Substitutions in an antibody Fv directed at an Nmd3 N-terminal domain protein

A lysine on one of the target's helices stands out at this site, surrounded in the starting model by aromatic and charged residues of the antibody light chain. The target is an Nmd3 N-terminal domain-containing protein from Candidatus Spechtbacteria, possibly a single domain of it. All structures and outcomes here come from computation, and none was measured experimentally.

Target sequence: MENGIPSQPPRGNFGDFPQPKKDEQEFGPAKKDIIMCPACSAVYFEKSWHHYLEEYKYLNSEKDIRFELCPADEMKKKGLFEGQVTIENIPRGKGKEILNQIQNIGERAYKRDVLDRILDFHYLGDKIEVKTSENQLAISIAKEVSHAHKGSDMEVKFSEEEDVTRVRVWWTE

Starting Fv: VH: EVQLQQSGPELVKPGASVKISCKASGYSFTDSYINWVKQSHGKNLEWIGLIDLVTGDTRYNQKFKGKATLTVDKSSRTAYMELLSLTSEDSAVYYCARIGLLPTYFDVWGAGTTVTVSS VL: DIQMTQTTSSLSASLGDRVTISCRASQDVDFLLHWYQQKPDGTVNLLIFYTDKLHSGVPSRFSGSGSGTDYSLTISNLEQEDIATYFCQQSYDLPRTFGGGTKLEIK

Modelled complex:
């Protein structure tokens, strides 16, 4: 029975998610708060946020589901982020590989933790800007790009005032 | 799985305005941008602008500033475009299209909404 | 604004043919060039993104190539379902811009 929980994640982009053990639910979902993010369908229960899984459908058949933005989408709505990567002066032909790297890193992070993801992305001209919910994701993106592309420079700066890590990767010609 | 459902055809008088809708259904954790594209007389496609379904932030093609206004109803995941001060040049098919978070291309398109401005 | 030009507005070909549709940008768009198919009923689908990558579900008889300012879409072994108008689009800069389209018809 569909209980207001959105359908499955997009095909092919997320892979398989961990499955909770069904027998650990001896007192049932009727005694638990269930919150769903209307933007990404992440589900809050048992004091943490989880990816939506088909098995979660049976947890909410007898109670009201509340809808609230998850912490990552709340950050996005407010224009907040913990990490930013700026990749500048990208040499011709390298952008395609860099884009694939960013996508792979972001997908791996999101698969592991529904709250660890890319919040915003811009690719215009020879410049890419990425904003992330976690500062470590920004650092990982920059490191992987810099490592794969010799001749690039990398710089990390932390702003205590903003609580933001800013990473630059660039080429000098 | 992700679909964009557009409102039906509109027949309007010159000088009036029209508001058309684009409802996103299905699941996508990173898709927050709805773009609008105009196709005049089965000819050129022109990008009008975009709106973020989560924040409501917009960006416009300068050509369409003052002509088009983009809004969103976040609770229903519905984007709207209002066209103002209609003329015969505004008669067109209007598409909504989606960009995923990292892609820079339109991966999902609505079926289009025909707007006819009768002189 | 970056102008996208598809010089051939209409193209006739026979089933089984190989056809090539050209797209030229007014400036270098790197690999950020995409192709869409618009069926006669108005339905628009992504075919090729980032110059040469096939979108999920697109038959392998479609291929893309190019660099800089010159790009091509190639359809091998033309089939009846390929009757459509084909548009290129650049995403190198804003505003996003489209070519004028190439209408493909079967002889």
């Amino acid at each position: 029975m569909e209980n207001g929980i959105p359908s499955q994640p997009p095909r092919g982009n997320f892979g398989d998610f961990p499955q909770p053990k069904k027998d650990e639910q001896e007192f049932g979902p009727a005694k638990k708060d269930i919150i769903m993010c209307p933007a990404c369908s992440a589900v809050y229960f048992e004091k943490s946020w989880h990816h939506y899984l088909e098995e979660y459908k049976y947890l909410n058949s007898e109670k009201d589901i509340r809808f609230e933005l998850c912490p990552a989408d709340e950050m996005k709505k407010k224009g907040l982020f913990e990490g930013q990567v700026t990749i500048e002066n990208i040499p011709r032909g390298k952008g395609k590989e860099i884009l694939n790297q960013i996508q792979n890193i972001g997908e791996r992070a999101y698969k592991r933790d529904v709250l660890d993801r890319i919040l915003d992305f811009h690719y215009l001209g020879d410049k890419i800007e990425v904003k992330t919910s976690e500062n470590q994701l920004a650092i990982s993106i920059a490191k992987e790009v810099s490592h794969a592309h010799k001749g690039s420079d990398m710089e990390v700066k932390f702003s205590e005032e903003e609580d933001v890590t800013r990473v630059r990767v660039w080429w000098t010609e | 799985e992700v679909q964009l459902q557009q409102s039906g055809p509109e027949l309007v008088k010159p000088g009036a305005s029209v508001k058309i809708s684009c409802k996103a259904s299905g699941y996508s954790f990173t898709d927050s941008y709805i773009n609008w594209v105009k196709q005049s007389h089965g000819k050129n496609l022109e990008w009008i602008g975009l709106i973020d379904l989560v924040t409501g932030d917009t960006r416009y093609n300068q050509k369409f500033k003052g002509k088009a206004t983009l809004t969103v109803d976040k609770s229903s995941r519905t984007a709207y475009m209002e066209l103002l001060s209609l003329t015969s040049e505004d008669s067109a098919v209007y598409y909504c299209a989606r960009i995923g978070l990292l892609p820079t291309y339109f991966d999902v398109w609505g079926a289009g909404t025909t707007v006819t401005v009768s002189s | 604004d970056i102008q996208m030009t598809q010089t051939t507005s209409s193209l006739s070909a026979s089933l089984g043919d190989r056809v090539t549709i050209s797209c030229r940008a007014s400036q270098d768009v790197d690999f950020l060039l995409h192709w869409y198919q618009q069926k006669p009923d108005g339905t628009v689908n992504l075919l090729i993104f980032y110059t040469d990558k096939l979108h999920s579900g697109v038959p392998s008889r479609f291929s893309g190539s190019g660099s800089g300012t010159d790009y091509s879409l190639t359809i091998s072994n033309l089939e009846q379902e390929d009757i459509a108008t084909y548009f290129c689009q650049q995403s190198y800069d804003l505003p996003r811009t489209f070519g004028g389209g190439t209408k493909l018809e079967i002889k």

The prefixes H: and L: mark the binder's heavy and light chains, and unprefixed residues belong to the target. Numbering is sequential along each chain and follows no antibody scheme. Each variant is compared with its parent, the best design up to that point.

(1) The first variant is H:Leu102Ala + L:Tyr50Phe. H:Leu102 in CDR-H3 rests against Gln103 and Phe121, while L:Tyr50 in CDR-L2 contacts Leu99 and hydrogen-bonds through its backbone to Lys96. The predicted outcome for binding is a large decline. No reliable pose emerges. Alanine probably leaves a hydrophobic gap, but its effect cannot be separated from that of the second substitution.

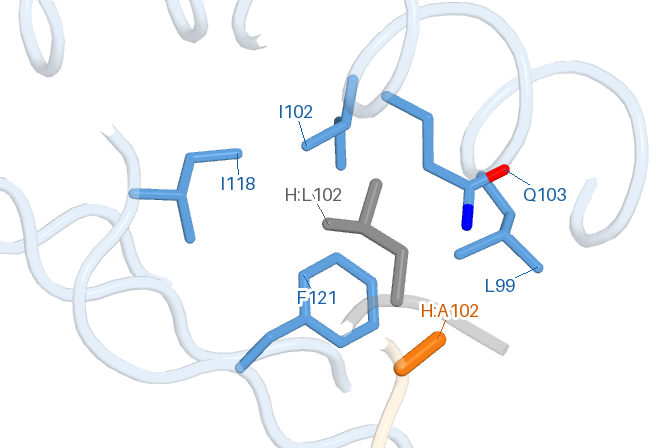
H:Leu102Ala beside Leu99, Ile102, Gln103, Ile118 and Phe121, with the old side chain gray, the new one orange and target residues blue. Each close-up shows one of several predicted models, with close polar atoms joined by dashes; a bond that most other predictions lack is treated as absent in the text.

(2) H:Gly100Leu adds a side chain at a CDR-H3 position with no persistent target contact. The model expects binding to fall. The leucine also finds no partner, the pose shifts, and the backbone of L:Asp28 gains a hydrogen bond to Arg92. The cost may be indirect, arising from altered loop shape or flexibility.

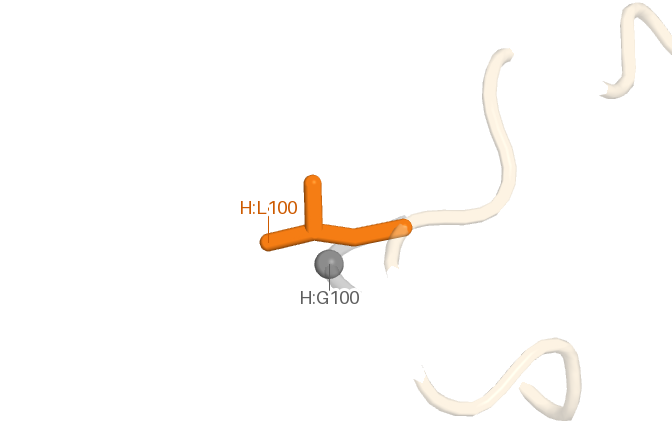
H:Gly100Leu, with no target residue near enough to draw.

(3) In H:Ser28Tyr + H:Asp52Glu + L:Tyr50Phe, the original CDR-H1 serine grazes Ala39, the CDR-H2 aspartate forms a salt bridge with Lys76, and the tyrosine meets Lys96 and Leu99. The combination produces weaker predicted binding. In a shifted pose, H:Tyr28 lies against Pro38 and Ala39, but H:Glu52 trades the salt bridge for proximity to the like-charged Asp120. L:Phe50 keeps Leu99 and loses the hydrogen bond. These polar penalties plausibly outweigh the added packing.

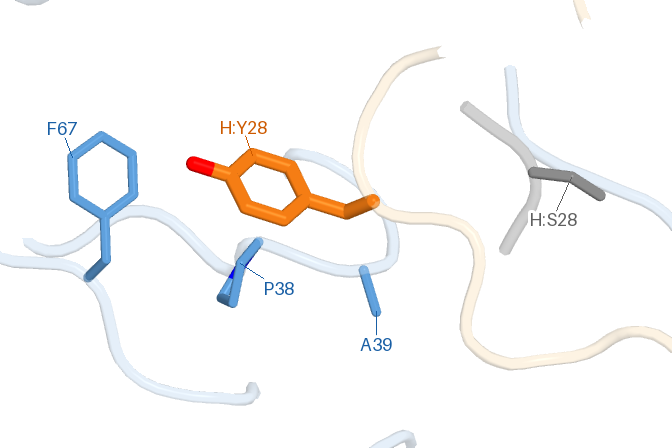
H:Ser28Tyr near Pro38, Ala39 and Phe67, with the parent superposed on the new pose.

(4) H:Asp52Glu + L:Tyr92Asp + L:Asp93Glu alters the partner of Lys76 together with CDR-L3, where L:Tyr92 contacts Gly125 and shares a main-chain hydrogen bond with it, and L:Asp93 brushes Leu124. In predicted binding, this variant is severely impaired. It cannot be placed with confidence. Replacing a ring with an acid near Asp126 may contribute, although no substitution is isolated.

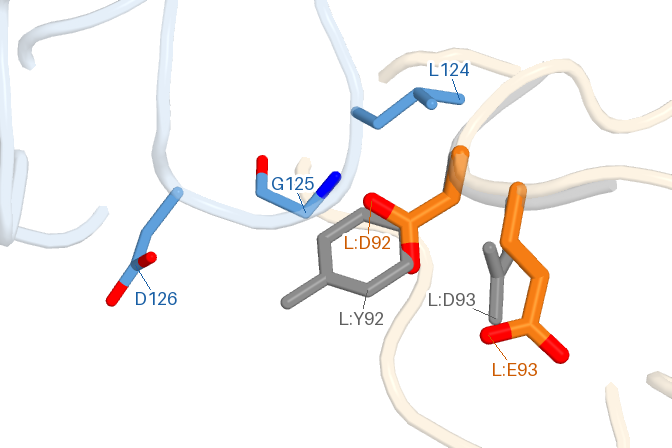
L:Tyr92Asp + L:Asp93Glu superposed on the parent's pose, beside Leu124, Gly125 and Asp126.

(5) L:Tyr50Phe alone removes the hydroxyl from the residue adjoining Lys96 and Leu99. For this binder, the substitution greatly hinders modelled binding. No dependable pose is found. The parent's contacts do not readily explain so large a loss, since the hydrogen bond to Lys96 uses the tyrosine's backbone. This substitution could nevertheless account for part of the decline in variants 1 and 3.

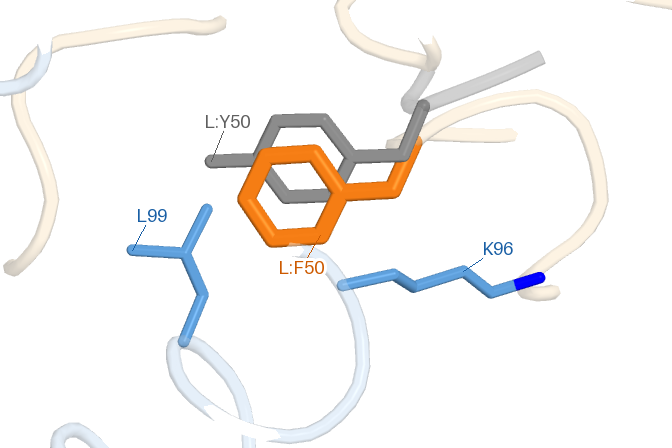
L:Tyr50Phe beside Lys96 and Leu99.

(6) H:Leu102Met + L:Phe31Leu + L:Ser56Tyr changes the leucine at Gln103 and Phe121, a CDR-L1 ring lying among Gly95, Lys96, Leu99 and Tyr123, and a CDR-L2 serine without lasting contact. With these substitutions, the Fv is predicted to bind far worse. Its placement becomes uncertain. Both contacting positions stay hydrophobic, which suggests that shape matters too, though the responsible substitution is unknown.

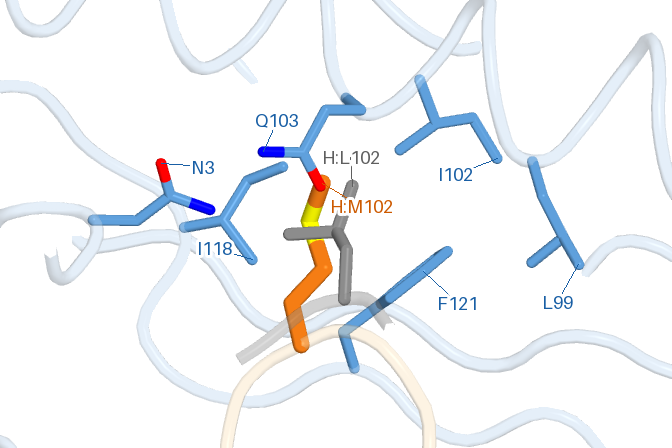
H:Leu102Met among Leu99, Ile102, Gln103, Ile118 and Phe121.

(7) H:Ser32Thr adds a methyl group to a CDR-H1 residue that only skims Lys76. The computed outcome for binding is an improvement, and this variant becomes the parent. The threonine makes no stable contact itself. However, H:Ser28 now meets Cys40, and H:Phe29 and H:Thr30 form main-chain hydrogen bonds with the backbone of Ala39. The β-branched side chain probably favors a loop conformation that fits this target loop.

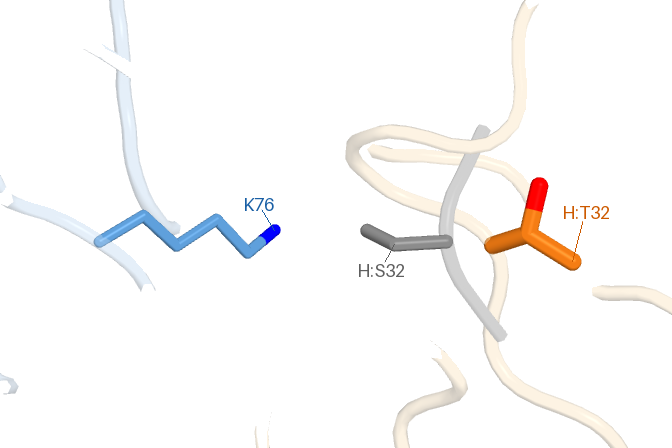
H:Ser32Thr near Lys76.

(8) L:Leu32Ser + L:Ser91Ala affects neighbors of Tyr123: the CDR-L1 leucine packs against it, and the CDR-L3 serine touches it lightly. The model expects binding to fall sharply. No trustworthy complex results. A small polar serine would cover the aromatic ring poorly, which is a likely cause, though the alanine may also contribute.

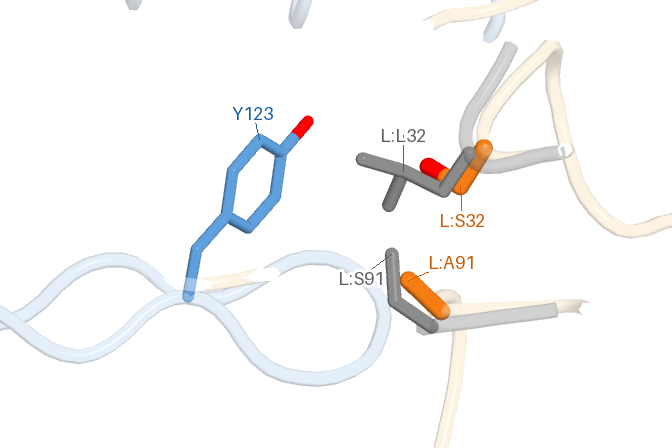
L:Leu32Ser + L:Ser91Ala superposed on the parent's pose, beside Tyr123.

(9) The next variant is H:Phe29Lys + H:Thr30Tyr + L:Leu94Met. Both original CDR-H1 residues bond to the Ala39 backbone, and H:Thr30 also contacts Cys40 and hydrogen-bonds to Asp73 and Arg117. L:Leu94 in CDR-L3 lies against Leu124. The substitutions produce weaker computed binding. The pose moves, H:Tyr30 goes to Tyr110, and H:Lys29 and L:Met94 have no regular partners. The hydrogen bonds from H:Tyr33 to Asp120 and from L:Tyr50 to Lys96 also disappear. Tyrosine may be too bulky for the polar niche that threonine occupies.

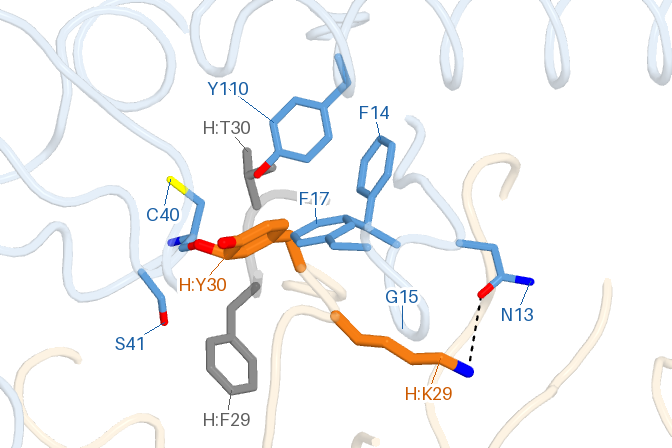
H:Phe29Lys + H:Thr30Tyr with Phe14, Phe17, Cys40, Ser41 and Tyr110, the parent superposed on the new pose.

(10) H:Arg59Lys + H:Leu102Ile replaces a CDR-H2 arginine in marginal contact with Leu124 and the leucine that now sits among Ile102, Gln103, Ile118 and Phe121. In modelled binding, the variant is impaired. H:Lys59 has no consistent contact, and H:Ile102 packs against only Leu99 and Phe121. As the pose shifts, CDR-H1 leaves Ala39 and Cys40 for Glu107 and Tyr110. Branching closer to the backbone may fit the hydrophobic patch less well.

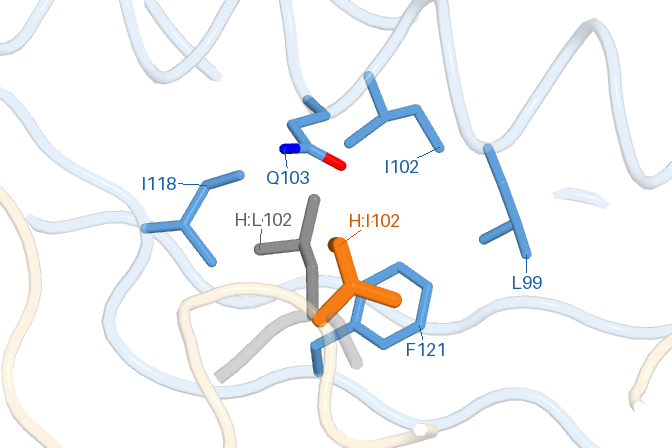
H:Leu102Ile with Leu99, Ile102, Gln103, Ile118 and Phe121.

(11) H:Gly26Pro + H:Leu102Ile pairs the same leucine replacement with a change to a CDR-H1 glycine that does not engage the target. For this binder, the pair hinders predicted binding. The proline stays unengaged, while the isoleucine keeps Gln103 and Phe121 but loses Ile102 and Ile118. Both isoleucine variants lose those contacts, which supports a preference for leucine, although neither tests it alone.

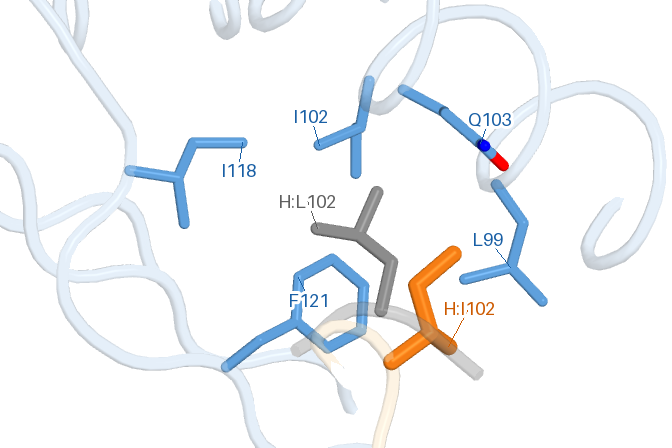
H:Leu102Ile in this variant, beside Leu99, Ile102, Gln103, Ile118 and Phe121.

(12) H:Pro103Gln + L:Tyr92Trp changes a CDR-H3 proline with no sustained contact and the tyrosine lying on Gly125. With both substitutions, the Fv is expected to bind better, and both are carried forward. L:Trp92 preserves the packing and main-chain bond at Gly125 and extends to Arg92 and Asp126, while H:Gln103 just reaches Phe121. In the adjusted pose, H:Thr104 meets Tyr123, but H:Ser28 leaves Cys40 and H:Leu102 leaves Ile102. The broader indole is a plausible source of the gain, though removing proline may also relax CDR-H3.

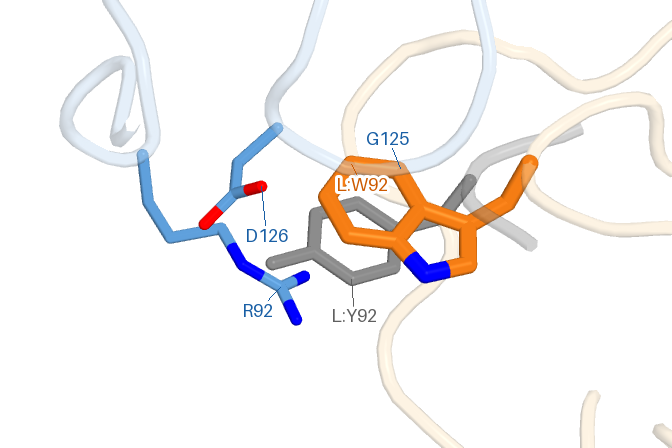
L:Tyr92Trp beside Arg92, Gly125 and Asp126.

(13) In H:Val54Leu + H:Gly100Leu + L:Lys53Asp, the original CDR-H2 valine contacts Lys76 and Lys77, the glycine has no firm contact, and the CDR-L2 lysine lies against Lys96. The set produces tighter predicted binding and becomes the parent. L:Asp53 forms a salt bridge with Lys96, replacing a like-charge pairing, and H:Leu54 rests on Asp73 and Lys76. The pose shifts, bringing H:Phe29 onto Pro38 and Ala39 and H:Ser28 back to Cys40, while H:Thr104 leaves Tyr123. Charge complementarity is an attractive explanation but is not isolated. H:Leu100, unfavorable alone in variant 2, still lacks a partner and may be either tolerated or outweighed here.

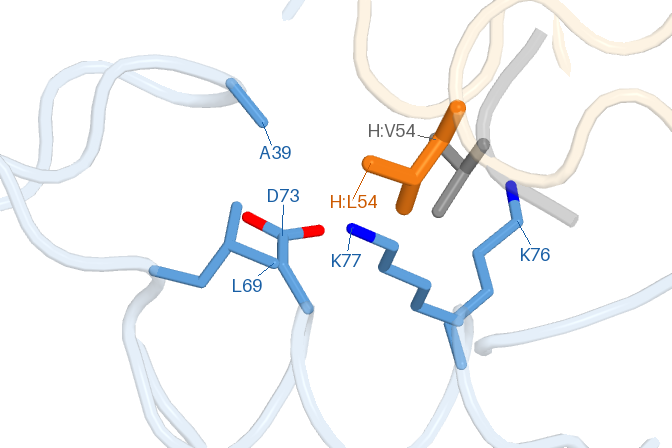
H:Val54Leu near Ala39, Leu69, Asp73, Lys76 and Lys77.

(14) H:Asp52Tyr + H:Leu54Asn + H:Thr55Lys remodels CDR-H2. In the parent, the aspartate only grazes Lys76, the leucine and threonine pack against it, and the leucine also meets Asp73. In computed binding, the variant is impaired. The new residues make only glancing contact with Lys76, the pose changes, and CDR-H1 loses its packing at Pro38 and Cys40 and the bond from H:Phe29 to Ala39. Reduced nonpolar contact and a positive charge near Lys76 are likely contributors.

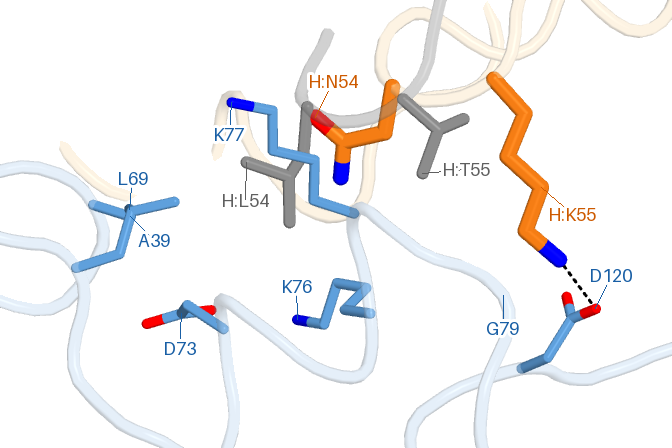
H:Leu54Asn + H:Thr55Lys near Asp73, Lys76, Lys77, Gly79 and Asp120.

The best design overall is variant 13, which is predicted to bind far better than the starting Fv and has a confidently modelled interface. It carries H:Ser32Thr + H:Val54Leu + H:Gly100Leu + H:Pro103Gln + L:Lys53Asp + L:Tyr92Trp.

Final Fv: VH: EVQLQQSGPELVKPGASVKISCKASGYSFTDTYINWVKQSHGKNLEWIGLIDLLTGDTRYNQKFKGKATLTVDKSSRTAYMELLSLTSEDSAVYYCARILLLQTYFDVWGAGTTVTVSS VL: DIQMTQTTSSLSASLGDRVTISCRASQDVDFLLHWYQQKPDGTVNLLIFYTDDLHSGVPSRFSGSGSGTDYSLTISNLEQEDIATYFCQQSWDLPRTFGGGTKLEIK

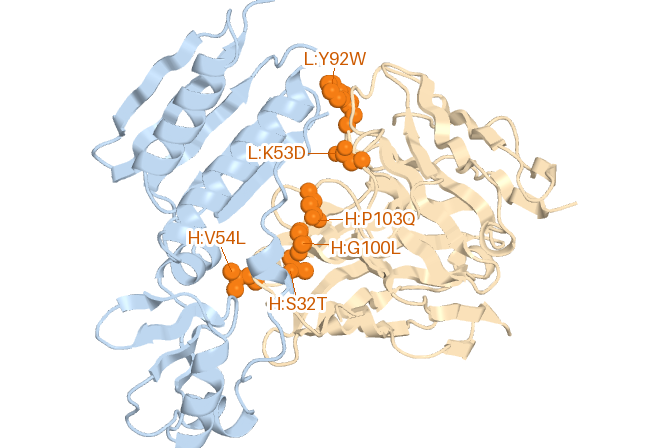
The final complex, with the target pale blue, the binder pale orange and side chains that differ from the start shown as orange spheres.

The predictions favor a binder that covers the target's hydrophobic center and meets the surrounding basic residues with acids. At the center, H:Leu101 and H:Leu102 cover Ile118 and Phe121, while L:Phe31, L:Leu32 and L:Tyr50 together cover Leu99 and Tyr123. Around them, L:Asp52 and L:Asp53 pair with Lys96, L:Asp28 with Arg92, and H:Asp31 with Lys76, and H:Tyr33 hydrogen-bonds to Asp120. At the edges, the favored design has a large aromatic residue at L:92, an aliphatic one at H:54, and threonines at H:30 and H:32, the latter apparently positioning CDR-H1 for backbone bonding to Ala39.

The predictions disfavor phenylalanine at L:50 even on its own. On the evidence of combined substitutions, they also argue against replacing H:Leu102, shrinking L:Phe31 or L:Leu32, enlarging H:Thr30 or H:Asp52, placing an acid at L:92, and adding positive charge beside Lys76 or Lys96.